Client: The target is a DUF559 domain-containing protein from Sinomonas: MTTLLRTVADCARILPFEQAVVIGDSALQRGVDLGALGDAVRGGTPRGRRKALTVLESLEPATESVGESRTRLLLKRLGFESPAAQFELSTPAGAFRADFAWPELMVIVEFDGDGKYRNHGPAADVLAAERRRESLLMEQGWVLVRLRWADLDRPAEVRRRIEAAIATAARRIA

The starting nanobody, numbered sequentially along its chain, is: EVQLVESGGGVVQPGGSLRLSCVASRIILRIYSMAWYRQTPGNQRDWLATIPGETRTVYADSVKGRFTVSRDNAKNTVYLQMNSLRPEDTALYYCRDNNYGYWGQGTLVTVSS

This is the structural model for those sequences.
């Protein structure tokens, strides 16, 4: 058992649920095998086993950041179906990848940390590219919801925005 | 090929209730997203509700609190319970399978005094 694998299994038993999921998602990205984590949890001490197995059931190997892990957990806490993570889709202008999607609903949810728009390069070029991407997705019928760090502390508002996006997409199908 | 058959439509007084049924073939509704729509002559279909799977149902504001969607997976059926019906609820009611995009034939609801 690797040191990282053991650490993740121990964190899943001990840490608060969200923290354990964030750590677990990060470990899967680093190549820790989910099956091996499950074996370590089941084969180890019974203390915290049920909690740890619940944490492992909540992991998503495709999640690429802390913000995405927290967004996914927020959507689950709000009672939405688990979305497809890192969903690939095609447009006439090329392929795109969305953080989260419900393709059957034509809704995309993206976590957009503030650092993307800070002084790390030409802000105008980044903003123009994002607006073009959004326009192309909307032309294909997608409804896009962008969440930032502050939104993760506003669950009722996020729920309302997701429900509104689902409604908007459903009306476009008519 | 999925077939959707709506039933339960009819004539009812204002303030009355009806329960519509949508029976689906060849799918396991537990994992499928379904939606209810309605249509009056000469207009686009109005979206009423989406049940994405076994979790949160989303309703249009015009029917929230009056209409409830439920499903019976053993019967492969989705229901629309309509309460406090108004004359403006008179329409042809459709169910839709969001995963494949199939529509049923519709069932007529008439609310008249």
């Amino acid at each position: 058992m690797t040191t990282l694998l053991r650490t993740v299994a121990d964190c899943a038993r001990i840490l608060p649920f969200e923290q354990a999921v964030v750590i677990g998602d990060s470990a899967l990205q680093r190549g820790v095998d989910l099956g091996a984590l499950g074996d370590a949890v089941r084969g180890g001490t019974p203390r915290g086993r049920r909690k740890a197995l619940t944490v492992l059931e909540s992991l998503e190997p495709a999640t690429e950041s802390v913000g995405e892990s927290r967004t996914r957990l927020l959507l689950k806490r709000l009672g939405f179906e688990s979305p497809a993570a890192q969903f690939e889709l095609s447009t006439p202008a090329g392929a795109f990848r969305a953080d989260f999607a419900w393709p059957e609903l034509m809704v995309i949810v993206e976590f957009d940390g503030d650092g993307k728009y800070r002084n790390h390069g030409p802000a105008a070029d980044v903003l123009a590219a994002e607006r073009r991407r959004e326009s192309l997705l909307m032309e294909q019928g997608w409804v896009l919801v962008r969440l930032r760090w502050a939104d993760l502390d506003r669950p009722a508002e996020v729920r309302r925005r997701i429900e509104a996006a689902i409604a908007t997409a459903a009306r476009r199908i008519a | 090929e999925v077939q959707l058959v709506e039933s339960g439509g009819g004539v009812v007084q204002p303030g009355g209730s009806l329960r519509l049924s949508c029976v689906a073939s060849r799918i396991i509704l537990r994992i499928y997203s379904m939606a209810w729509y309605r249509q009056t002559p000469g207009n686009q279909r109005d979206w009423l509700a989406t049940i994405p799977g076994e979790t949160r149902t989303v309703y249009a504001d015009s029917v929230k609190g009056r209409f409830t969607v439920s499903r019976d997976n053993a019967k492969n059926t989705v229901y629309l319970q309509m309460n406090s019906l108004r004359p403006e609820d008179t329409a042809l009611y459709y169910c839709r399978d969001n995963n494949y995009g199939y529509w049923g034939q519709g069932t007529l609801v008439t609310v008249s005094s």

Consultant: All structures and binding effects here are predictions rather than measurements, and may be mistaken.

Client: What do T50I and V58F in the binder's CDR2 do?

Consultant: The mutant ranks far lower than the start. Binder T50 rests against target I166, and V58 against target E163 and I166. With both enlarged, no reliable binding mode emerges, perhaps because room beside that helix is limited.

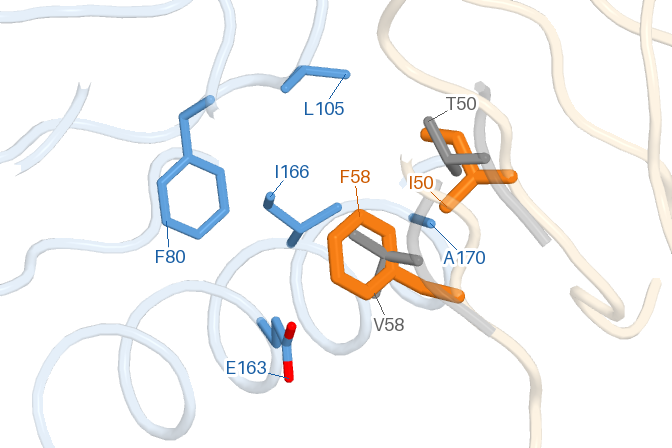
T50I and V58F near target E163 and I166, with old side chains gray, new ones orange and target residues blue. Dashes in these pictures mark polar contacts in a single prediction; only those that persist from model to model count as bonds in the text.

Client: What about G53K and T55K in the same loop?

Consultant: They are predicted to be very harmful. Binder G53 hydrogen-bonds through its backbone to target E81, while T55 bonds to target G79 and E81. Lysines might seem suited to that glutamate, but the mutant cannot be placed with confidence.

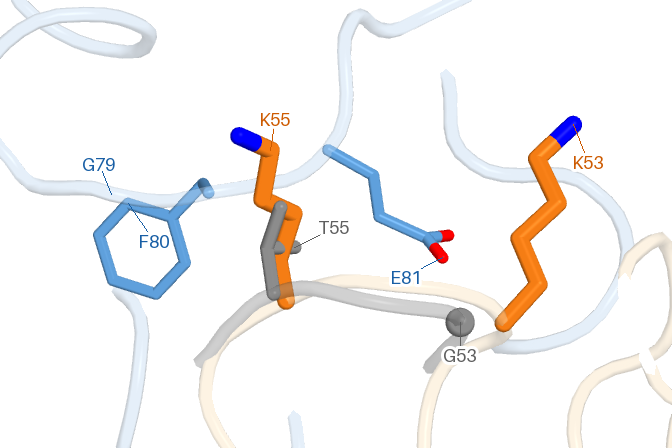
G53K and T55K beside target G79, F80 and E81.

Client: And T50L, G53N and R56V, with N99H in CDR3?

Consultant: A much weaker binder is expected. Binder R56 normally lies against target F80 and forms a salt bridge with target E163, which valine cannot make. The mutant's position is uncertain, and any of the four mutations could be responsible.

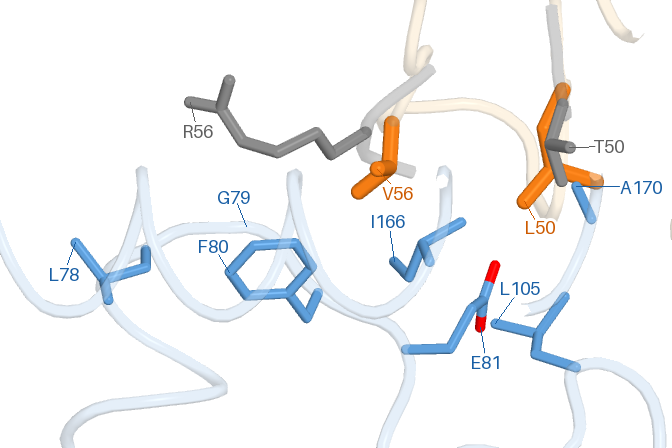
R56V and T50L overlaid on the baseline pose, near target F80 and I166.

Client: How does T55R with N99K fare?

Consultant: It ranks higher and becomes the baseline. Binder R55 trades threonine's hydrogen bonds for ones to the backbone of target K76 and R77, plausibly through arginine's longer reach. Binder Y32 and P52 gain contacts with target E81, while K99, like the asparagine, only grazes target E104. Neither mutation is tested alone.

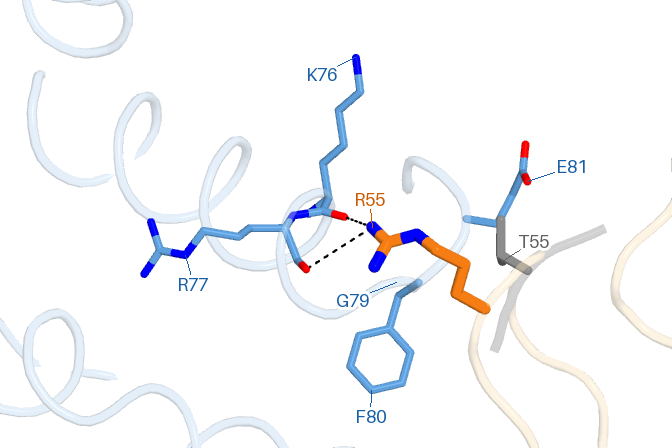
T55R with target K76, R77, G79 and E81.

Client: What happens with Y32L, T57V, V58I and R96W, spread over all three CDRs?

Consultant: The set is predicted to be strongly deleterious. In the baseline, binder Y32 meets target E81, V58 meets target I166, and R96 lies along target I173. The mutant has no dependable pose, so its contacts cannot tell us why.

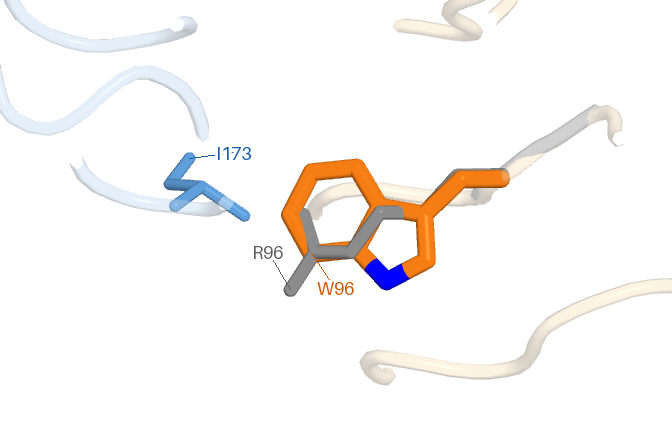
R96W superimposed on the baseline pose beside target I173.

Client: And Y32R, E54N, R56E and V58L?

Consultant: This mutant ranks far below the baseline, with no convincing placement. Binder R56 sits near both target R159 and E163. Glutamate could relieve repulsion from the first, but would turn the salt bridge with the second into a like-charge pair, which may contribute.

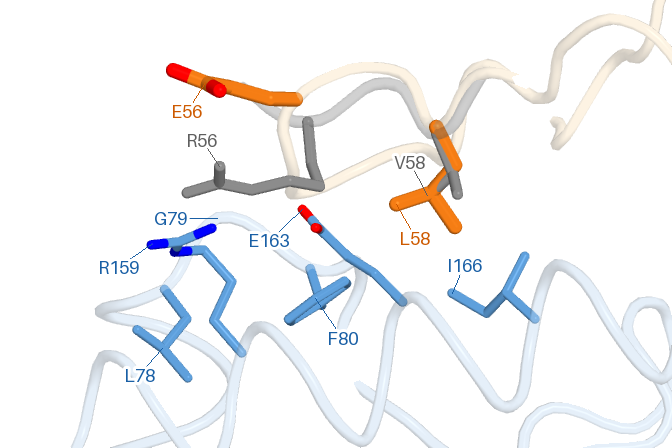
R56E and V58L laid onto the baseline pose, near target R159, E163 and I166.

Client: What do I31S and S33A in CDR1 do?

Consultant: They are predicted to be harmful. Binder S31 brushes target E104, where isoleucine has no lasting contact, and A33 makes a backbone hydrogen bond to the same glutamate that serine leans on. However, binder Y32 and P52 lose their hold on target E81, possibly outweighing the gains.

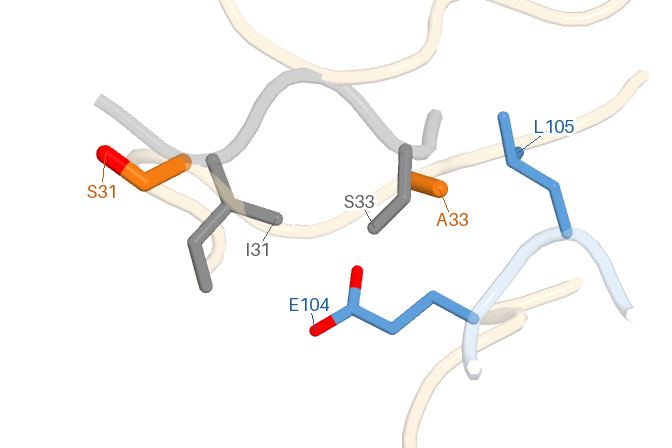
I31S and S33A beside target E104 and L105.

Client: How about S33L with G53L?

Consultant: Expect a far weaker binder. Binder S33 fits against target E104, and G53 skims the target loop from G79 to E81. Leucines may crowd these spots, though there is no trustworthy pose to check.

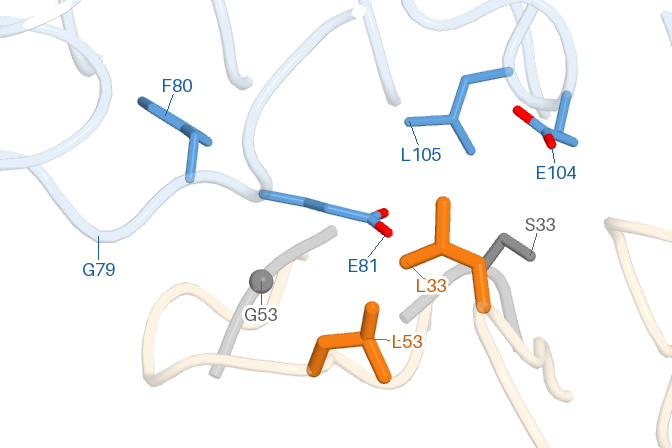
S33L and G53L with target G79, F80, E81 and E104.

Client: And Y32E with S33N?

Consultant: That pair ranks much lower, and its binding mode is unresolved. Replacing binder Y32 with glutamate would put a negative charge beside target E81, so repulsion is plausible, although S33N may also matter.

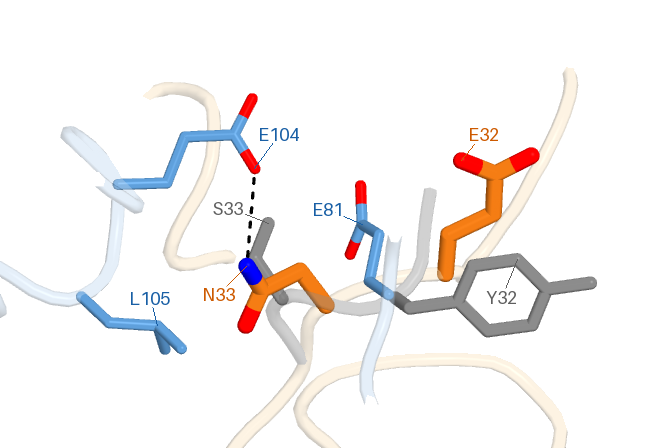
Y32E and S33N near target E81 and E104.

Client: What comes of T50Q and R55L?

Consultant: They are predicted to be highly deleterious. Leucine cannot reproduce the side-chain hydrogen bonds from binder R55 to target K76 and R77, and glutamine would bring a longer polar group to target I166. Either might explain why no clear pose appears.

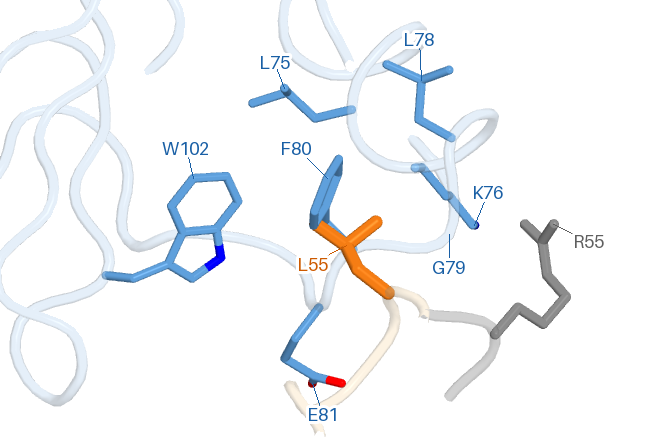
R55L overlaid on the baseline pose, near target K76 and G79.

Client: What about I31S, Y32H, P52V and R56I?

Consultant: The combination is predicted to be beneficial and becomes the baseline. Binder V52 sits against target L105, replacing proline's contacts with target F80, E81 and I166. Binder I56 gives up the salt bridge and covers target G79 and F80, without placing a positive charge near target R159.

Binder S31 and H32 touch the target only lightly, but S33 gains a backbone hydrogen bond to target E104 and K99 settles against it. Nonpolar packing and this closer grip may outweigh the loss of binder R55's hydrogen bonds, though no single mutation can take the credit.

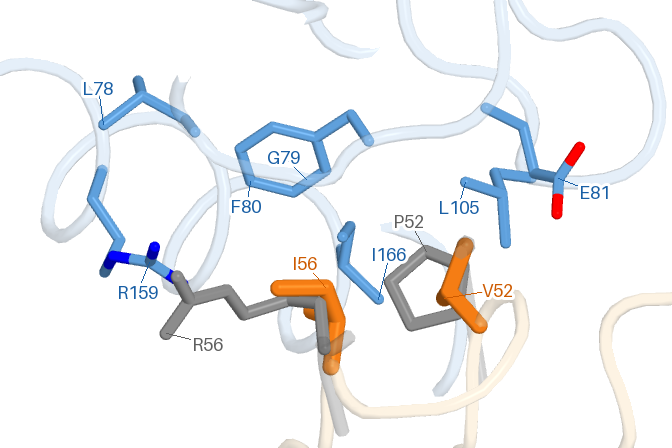
P52V and R56I among target G79, F80, L105 and R159.

Client: From there, what do S31I and K99Q do?

Consultant: The mutant ranks far lower. The nanobody shifts: its I31 makes no stable contact, Q99 only skims target E104, and binder S33 and N98 lose their contacts with that glutamate. This suggests that the grip around target E104 matters.

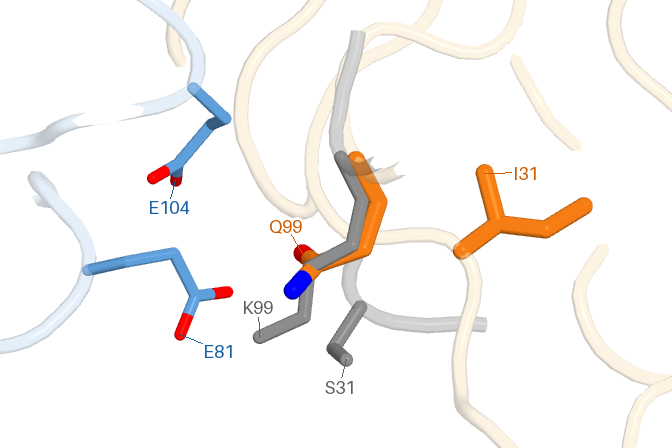
S31I and K99Q with target E81 and E104.

Client: And the reversions S31I, H32Y, I56R and K99N?

Consultant: A much weaker binder is expected. They replace binder I56 at target F80 and K99 at target E104, and no credible pose remains. Only P52V and T55R still differ from the start, so those two appear insufficient on their own.

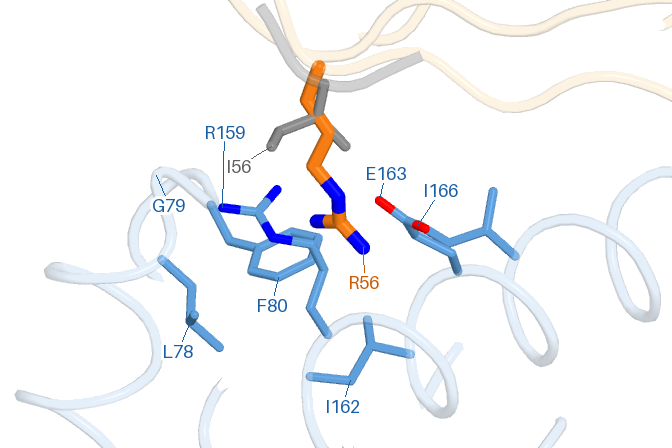
I56R superimposed on the baseline pose, near target F80, R159 and E163.

Client: How do T57A and R96K fare?

Consultant: They are predicted to be harmful. Binder position 57 hardly reaches target E163 either way. Lysine at binder position 96 keeps the charge but loses most of arginine's contact with target I173, hinting that shape matters there. Binder K99 also loses its packing against target E104.

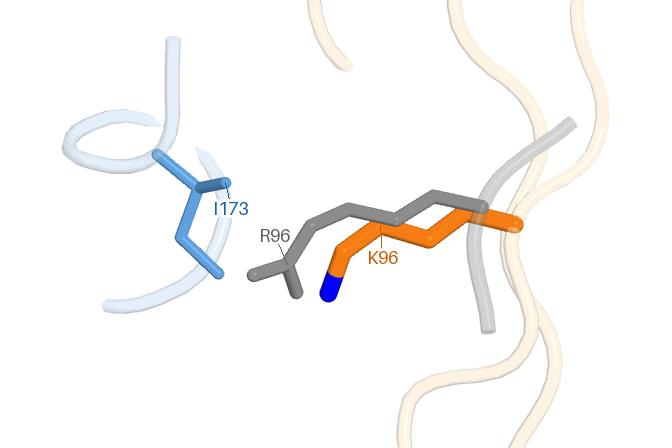
R96K beside target I173.

Client: What about S31H, V52Y, I56A and V58F?

Consultant: This mutant ranks far below the baseline. Binder Y52 reaches target E81 and W102 as well as L105, and F58 keeps valine's partners. But alanine at 56 leaves target G79 and F80, and binder T50 loses target I166. Those losses may count for more than the added aromatic contacts.

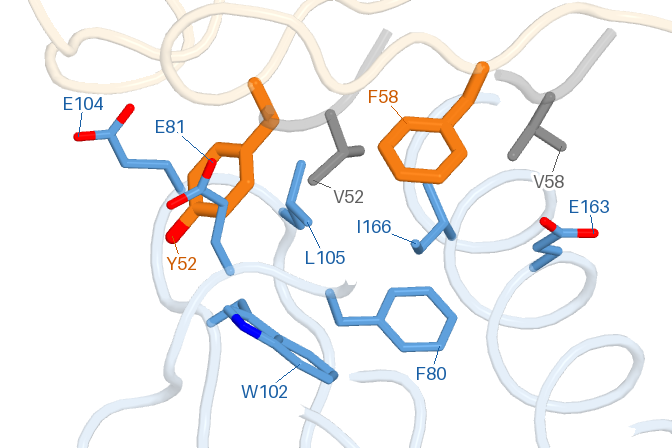
V52Y and V58F among target E81, W102, L105, E163 and I166.

Client: Which design ranks highest overall?

Consultant: The one carrying I31S, Y32H, P52V, T55R, R56I and N99K. It ranks far higher than the start, with moderate confidence in its predicted interface.

Its sequence is: EVQLVESGGGVVQPGGSLRLSCVASRIILRSHSMAWYRQTPGNQRDWLATIVGERITVYADSVKGRFTVSRDNAKNTVYLQMNSLRPEDTALYYCRDNKYGYWGQGTLVTVSS

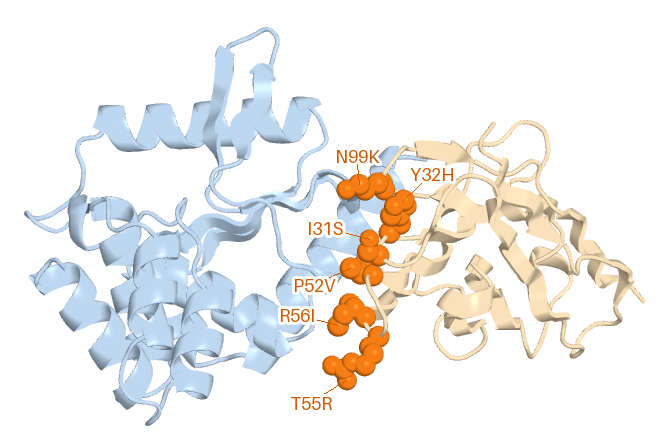
The final complex, with the target pale blue, the binder pale orange and mutated side chains as orange spheres.

Client: What does this target want from a binder?

Consultant: The predictions favor medium-sized nonpolar side chains in CDR2: V52 against target L105, I56 against target G79 and F80, and V58, with the compact T50, against target I166. They also favor a polar cluster around target E104, made of a small S33, N98 and a positive K99, with serine at binder position 31 nearby. Along the target helix from A167 to I173, they retain binder R96 and the framework aromatics Y37, W47 and W103.

They disfavor mutants with larger side chains at binder positions 33, 50, 53 or 58, glutamate at 32 or 56, alanine at 56, or a replacement for R96. Because every mutant combines mutations, these preferences for individual positions remain inferences.